# Fitting a minibinder to an alpha/beta fold hydrolase

The target is an alpha/beta fold hydrolase from Streptomycetaceae, possibly a single domain of it. The site is a largely hydrophobic strand with helices and loops on either side.

Target sequence: MPFITTKDGTEIFYKDWGSGQPIVFSHGWPLTADAWDPQLNFVADNGFRGIAHDRRGGGRSGQSWEGNNLDTYADDLASLVEALDLRDVILVGHSTGGGEVARYIGRHGTGRVAKAVLLSAIPPLMLKTGANPEGLPIEVFDGIRAGVA

Starting binder, 94 residues: SEFEKVFEEADEALEEIEDFAKKEAGDDDDFEVDTEEETVNVGGGNLVFIRRKRFKLKGGPSLYVILAVAEDEDDDFFHEMIQMILYYIIKLTR

This is the structural model for those sequences.
């Protein structure tokens, strides 16, 4: 079942891979659930149930010209979580999706939520403004590769 | 700066979660907040700021919140960063 229908009739596409404790991925603008495919594979291979959705107005989801704000995004997320009857959920949000996750918690509480992960990335254009004329402030990737490889 | 604005937006999202947690805690000796912060160098000048908070809610399960802010986005390193954070989360749920 690749879709759920919200109260206002908007169809929301989702992917649902694996089994176990659910992890729900909320993409940033202007991406889709497809941006999470590497992560969906990873969590499914590690005994989790990975779920990713297309935000309304994008991807395979319904095109609503109204309601493109964090309150509505959070309510769509709540509709998905409720329709799939998810419990003990880990919510993961990138950029716009991070705001969606935070707003979900504020509007809908934590009754179904075990953890929240807020991923905020800074585009290279923002890093060029005033702070870093060379575009590279610190050697960061060596630390991660050494730590997780 | 633009960098400061991204942190500010991330902090606002975290603040909304913290306000919810404080409201749920009420007047309870069981409420506590553990905060850990670190900065990870992911190579190529991309700095990732990680803030982890554990909110112990009254009579219920803990709420864990991880905020990660990257200074730069490169397709290869961005996905490696997300994978590292997911691995970290998986270890925390064990």
């Amino acid at each position: 079942m690749p879709f759920i229908t919200t109260k206002d009739g908007t169809e929301i596409f989702y992917k649902d891979w694996g089994s176990g404790q659910p992890i729900v991925f909320s993409h940033g603008w202007p991406l889709t659930a497809d941006a999470w495919d590497p992560q969906l594979n990873f969590v499914a291979d590690n005994g989790f149930r990975g779920i990713a959705h297309d935000r309304r107005g994008g991807g395979r989801s319904g095109q609503s010209w109204e309601g493109n704000n964090l309150d509505t995004y959070a309510d769509d997320l709540a509709s998905l979580v409720e329709a799939l009857d998810l419990r003990d959920v880990i919510l993961v949000g990138h950029s716009t999706g991070g705001g969606e996750v935070a707003r979900y918690i504020g509007r809908h509480g934590t009754g179904r939520v075990a953890k929240a992960v807020l991923l905020s990335a800074i585009p290279p254009l923002m890093l060029k403004t005033g702070a870093n004329p060379e575009g590279l402030p610190i050697e960061v990737f060596d630390g991660i590769r050494a730590g997780v490889a | 700066s633009e960098f400061e604005k991204v942190f500010e937006e991330a902090d606002e999202a975290l603040e909304e979660i913290e306000d919810f947690a404080k409201k749920e805690a009420g007047d309870d000796d069981d409420f506590e907040v553990d905060t850990e912060e670190e900065t990870v160098n992911v190579g190529g000048g991309n700095l990732v700021f990680i803030r982890r908070k554990r909110f112990k809610l009254k009579g219920g399960p803990s709420l864990y919140v991880i905020l990660a802010v990257a200074e730069d986005e490169d397709d290869d390193f961005f996905h490696e960063m997300i994978q590292m954070i997911l691995y970290y989360i998986i270890k925390l749920t064990r």

The binder's third strand pairs with the target's backbone at Ala116, Leu118 and Ser120. Its first helix lies against target Ala102, Arg103 and Ile105, while its second covers target Trp36, Phe42, Phe48 and Leu119. Every structure and binding effect here is computed by a predictive model, not measured.

Each design is compared with its parent, the best design so far.

## 1. Positions 46, 68 and 78

What happens if we change asparagine 46 to leucine, alanine 68 to proline and phenylalanine 78 to tyrosine? Predicted affinity falls steeply, and the binder cannot be placed reliably. In the parent, Ala68 forms backbone hydrogen bonds with target Leu118 and Ser120, Phe78 meets target His94 and Ala121, and Asn46 has no regular partner. Proline lacks an amide hydrogen and could break the strand pairing, but its effect is not isolated.

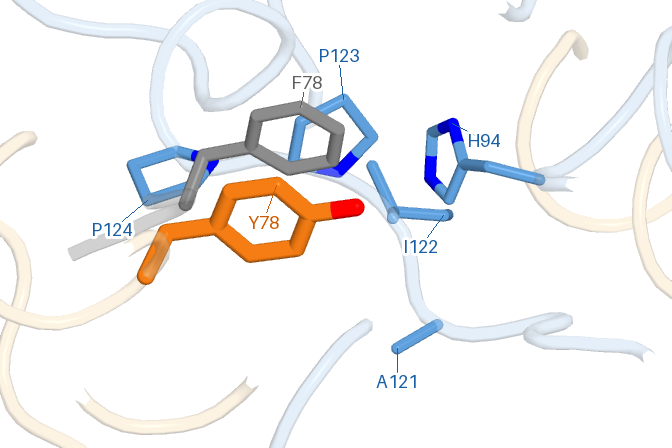
Phenylalanine 78 to tyrosine, with the old side chain gray, the new one orange and target residues, including His94 and Ala121, blue. Dashes in these pictures mark polar contacts in a single prediction; the text counts only contacts that most of the models share.

## 2. Position 2

How does a charge reversal in the first helix, glutamate 2 to arginine, fare? It brings a predicted gain and becomes the parent. Glu2 rests against target Met126, whereas Arg2 has no lasting contact. The binder shifts, bringing Leu86 onto target Val43 and drawing Val69 and Ala70 away from target Ile122. Any benefit is probably indirect.

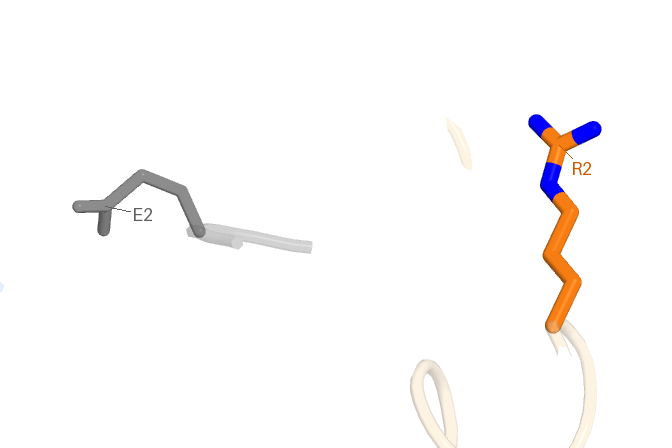
Glutamate 2 to arginine, with no target residue near enough to draw.

## 3. Position 64

What does tyrosine 64 to proline do in the pairing strand? The modelled interface deteriorates. Pro64 keeps both the contact with target Lys115 and the backbone hydrogen bond to target Ala116, so these do not explain the loss. Proline's restricted backbone may suit a strand poorly.

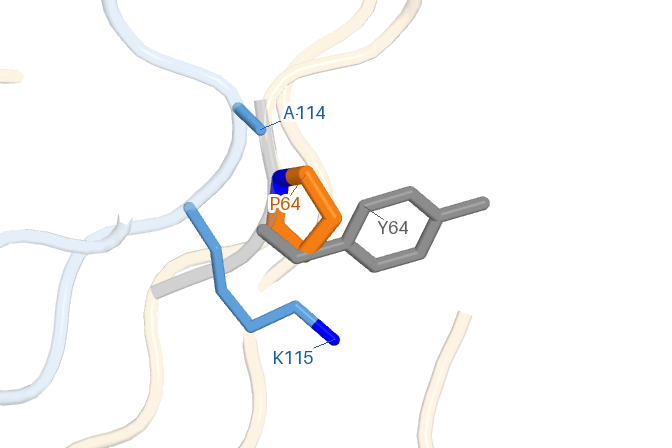
Tyrosine 64 to proline, beside target Ala114 and Lys115.

## 4. Position 90

Does isoleucine 90 to leucine, in the second helix, matter? Yes, predicted affinity is lower. Binder Ile90 nestles against target Phe42, Asn46 and Phe48; leucine keeps Phe48 but trades the others for target Ile23. Since the side chains are the same size, the position of the branch probably determines the fit.

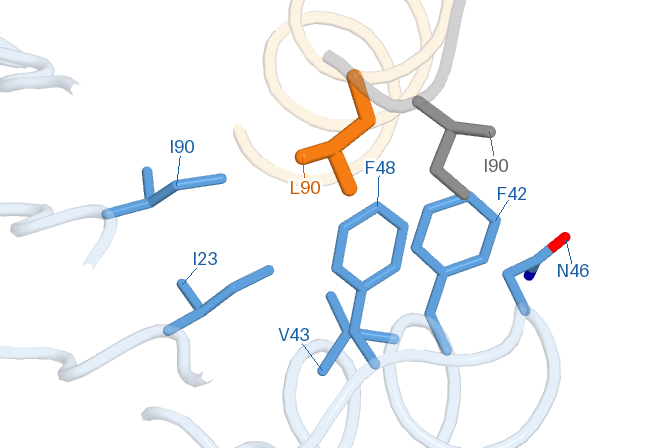
Isoleucine 90 to leucine, among target Ile23, Phe42, Asn46 and Phe48.

## 5. Position 5

And lysine 5 to arginine? Predicted affinity is about the same, and the parent stays. Both side chains are positive, and neither engages the target consistently from this spot in the first helix.

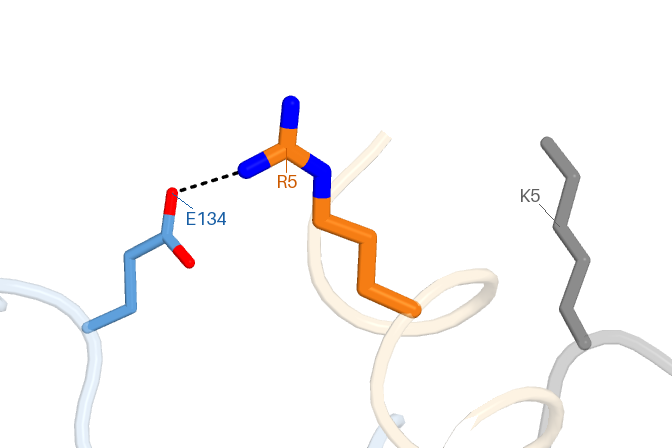
Lysine 5 to arginine, with target Glu134.

## 6. Position 82

What should we expect from isoleucine 82 to leucine? The result is a predicted loss. From the second helix, Ile82 reaches target Trp36, Gln39 and Leu119, while Leu82 only grazes Gln39. The binder moves and Ala70 gains backbone hydrogen bonds, which apparently cannot offset a poorer fit at position 82.

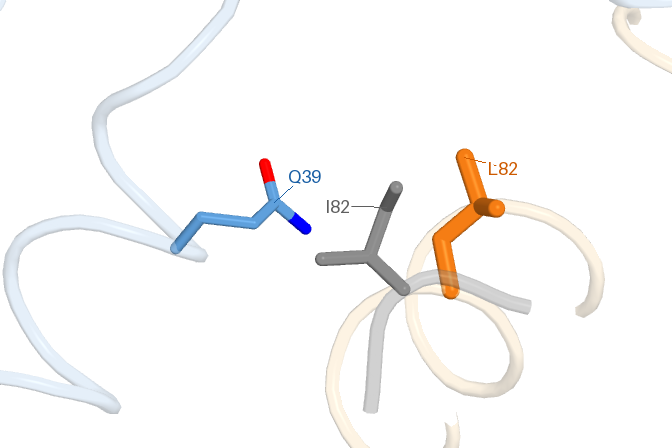
Isoleucine 82 to leucine, near target Gln39.

## 7. Positions 3, 90 and 93

What comes of combining phenylalanine 3 to histidine, isoleucine 90 to leucine and threonine 93 to serine? Predicted affinity falls. Position 3 has no stable contact before or after. Leu90 again gives up target Phe42 and Asn46. Thr93 lies against target Phe48 and hydrogen-bonds to target Lys115, whereas Ser93 only brushes them. Leu90, unfavorable alone, is a likely contributor.

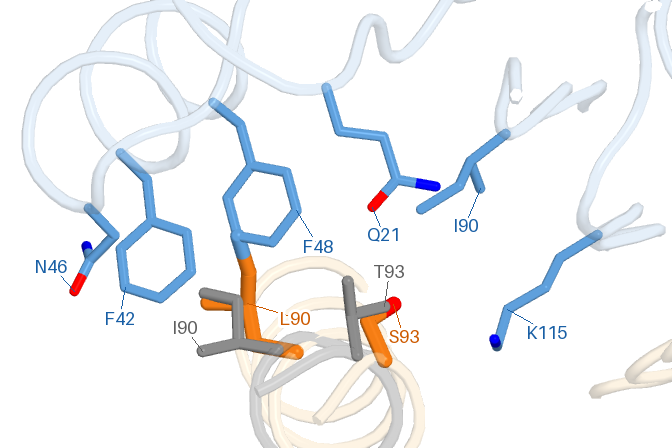
Isoleucine 90 to leucine and threonine 93 to serine, with target Phe42, Asn46, Phe48 and Lys115.

## 8. Position 12

What if glutamate 12 to glutamine removes a charge from the first helix? The modelled interface deteriorates. The side chain moves from target Pro123 to Met126 as the binder resettles. No salt bridge is lost, and the contacts leave the cause unclear.

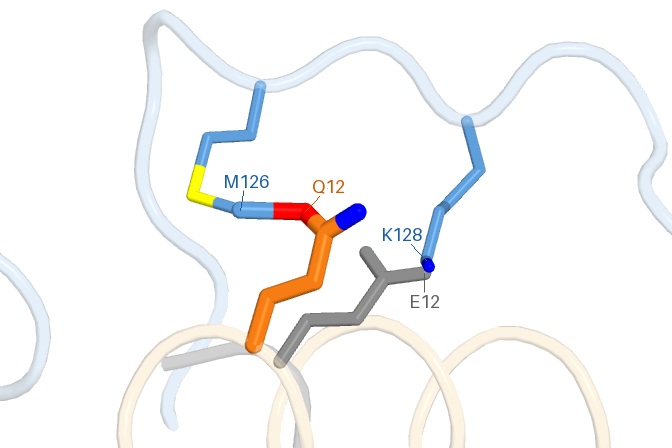
Glutamate 12 to glutamine, near target Met126 and Lys128.

## 9. Positions 67, 73 and 82

How do leucine 67 to methionine, glutamate 73 to aspartate and isoleucine 82 to leucine fare together? Predicted affinity is lower. Position 67 still skims target Leu118, and Asp73, in a loop, picks up faint contacts with target Ile122 and Pro124. This time Leu82 retains target Trp36, Gln39 and Leu119, although binder Ile90 loses target Asn46. Lost contacts at position 82 therefore cannot explain both Leu82 designs; leucine's shape may subtly alter how the helix sits.

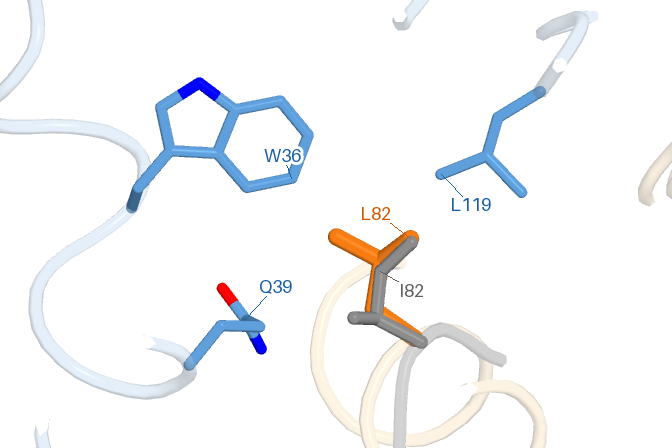
Isoleucine 82 to leucine, with target Trp36, Gln39 and Leu119.

## 10. Positions 69, 78 and 93

What about valine 69 to lysine, phenylalanine 78 to methionine and threonine 93 to serine? Predicted affinity rises, and all three pass into the new parent. Lys69, like valine, only grazes target Ser120. Met78 keeps target His94 but loses target Trp36. Here Ser93 preserves threonine's contact with target Phe48 and its hydrogen bond to target Lys115, as the shared hydroxyl allows. The contacts do not account for the gain, and no single substitution can claim it.

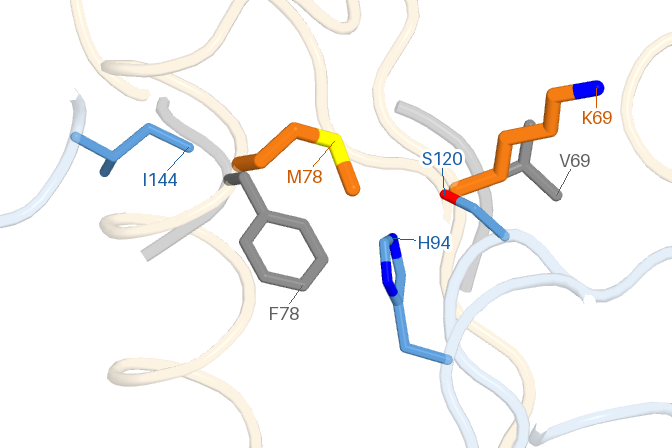
Phenylalanine 78 to methionine and valine 69 to lysine, with target His94, Ser120 and Ile144.

## 11. Position 75

Does aspartate 75 to threonine, early in the second helix, make a difference? Predicted affinity holds roughly level, so the parent stands. Neither residue has a regular partner on the target.

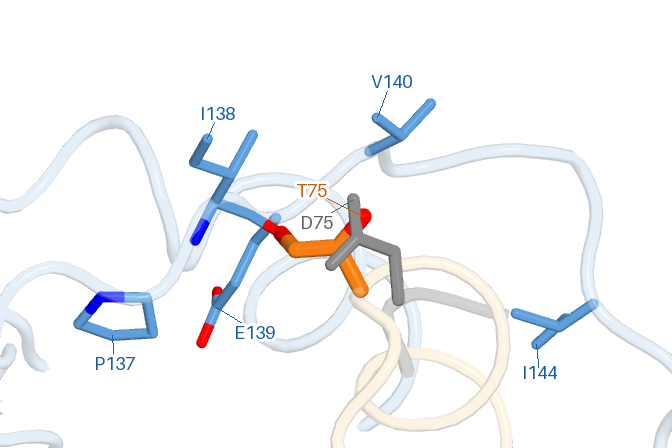
Aspartate 75 to threonine, with target Glu139, Val140 and Ile144.

## 12. Position 75

Would aspartate 75 to histidine behave differently? No, the modelled interface is again about as good as the parent's, and Asp75 stays. The ring finds no lasting contact either, suggesting a tolerant position.

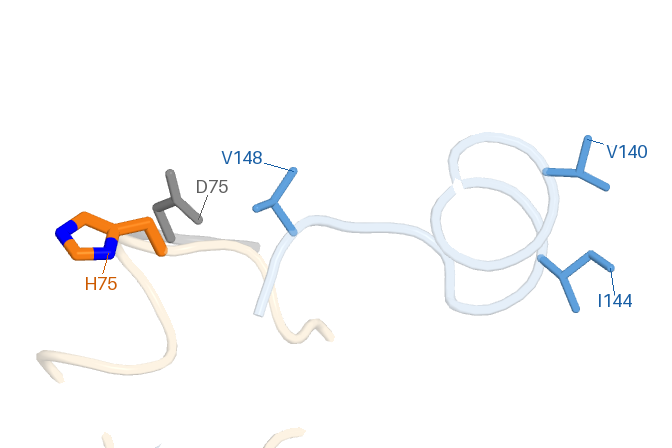
Aspartate 75 to histidine, with target Val140, Ile144 and Val148.

## 13. Position 20

What follows from phenylalanine 20 to alanine in the first helix? The modelled interface improves, making this the parent. Phe20 touches target Ile105, Gly109 and Thr110, and alanine keeps only Ile105. However, binder Glu16 now meets target Gly106, binder Glu24 meets target Thr110, and binder Leu63 meets target Val113. Removing the bulky ring may let the helix settle closer.

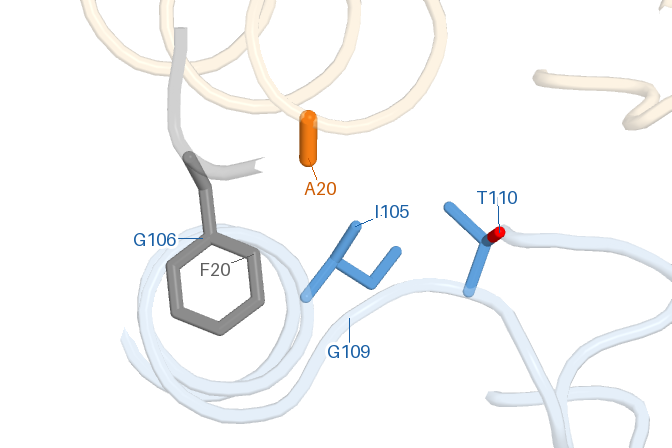
Phenylalanine 20 to alanine, facing target Ile105, Gly106, Gly109 and Thr110.

## 14. Position 5

How does lysine 5 to arginine behave in this parent? Predicted affinity is essentially unchanged, and the substitution is not kept. Lys5 has only a glancing contact with target Ile122, which arginine loses at no evident cost.

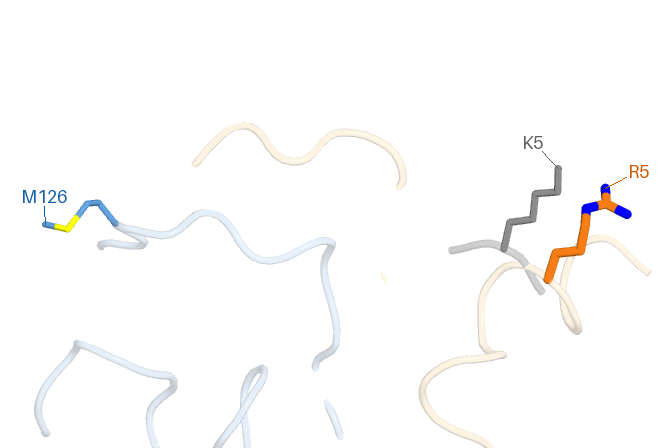
Lysine 5 to arginine, with target Met126.

## 15. Positions 63, 68 and 92

Where do leucine 63 to threonine, alanine 68 to isoleucine and leucine 92 to aspartate take us? To a large predicted loss. Thr63 gives up target Val113, Asp92 leaves target Lys115 despite its opposite charge, and Ile68 lacks alanine's backbone hydrogen bonds to target Leu118 and Ser120. Binder Tyr64 also loses its backbone bond to target Ala114. Disrupted strand pairing is a plausible cause, though the substitutions cannot be separated.

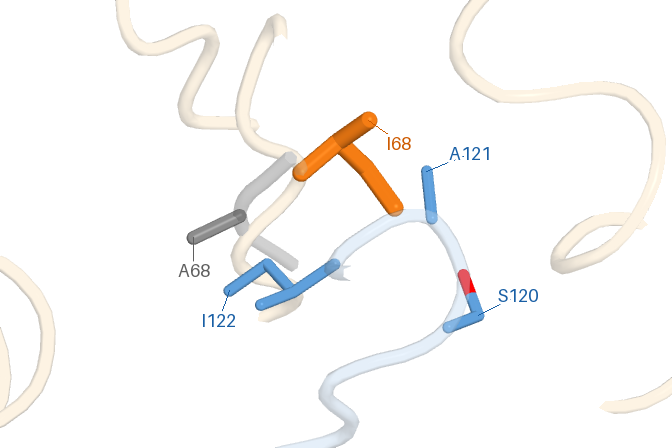
Alanine 68 to isoleucine, beside target Ser120, Ala121 and Ile122.

## 16. Position 6

What does the extra carbon of valine 6 to isoleucine do? It leaves predicted affinity about where it was, and the parent is retained. In the first helix, Val6 lightly touches target Ile122, while Ile6 has no persistent contact. New contacts elsewhere, including binder Met84 against target Phe141, bring no clear advantage.

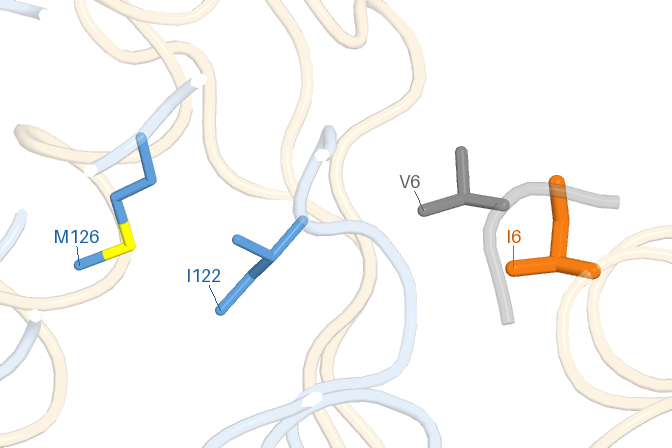
Valine 6 to isoleucine, near target Ile122 and Met126.

## What this target wants

Design 13 is the best overall, with far higher predicted affinity than the start and a confidently modelled interface. It carries glutamate 2 to arginine, phenylalanine 20 to alanine, valine 69 to lysine, phenylalanine 78 to methionine and threonine 93 to serine.

Final sequence: SRFEKVFEEADEALEEIEDAAKKEAGDDDDFEVDTEEETVNVGGGNLVFIRRKRFKLKGGPSLYVILAKAEDEDDDFMHEMIQMILYYIIKLSR

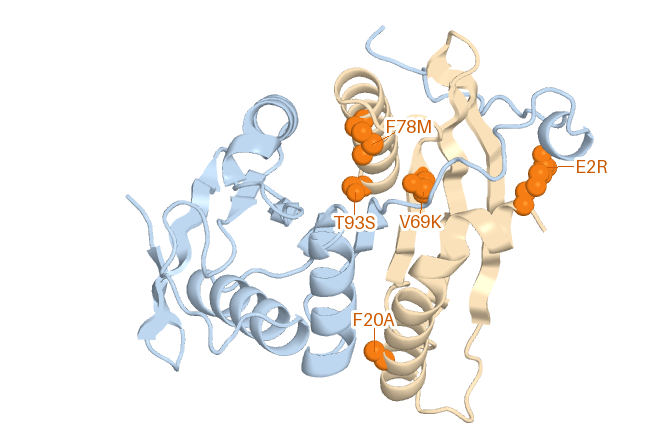
The final complex, with the target pale blue, the binder pale orange and side chains that differ from the start as orange spheres.

The predictions favor a binder strand whose positions 64, 66 and 68 pair with the target's backbone from Ala114 to Ser120. They argue for alanine at 68 and against proline at 64. Proline and isoleucine at 68 also look risky, although each appears only in combination.

On one side, they favor a hydrophobic helix face: binder Ile82, Leu86, Ile89 and Ile90 over target Trp36, Phe42, Phe48, Val117 and Leu119. Shape appears to matter, with isoleucine preferred to leucine at both 82 and 90. At the rim, a small hydroxyl side chain at binder position 93 can hydrogen-bond to target Lys115.

On the other side, the favored helix sets Glu16 in a salt bridge with target Arg103 and Ile17 against target Ala102 and Ile105. It keeps glutamate at 12 and has a small alanine in place of an aromatic ring at 20. Binder positions 5, 6 and 75 tolerate the substitutions tried but offer no predicted gain.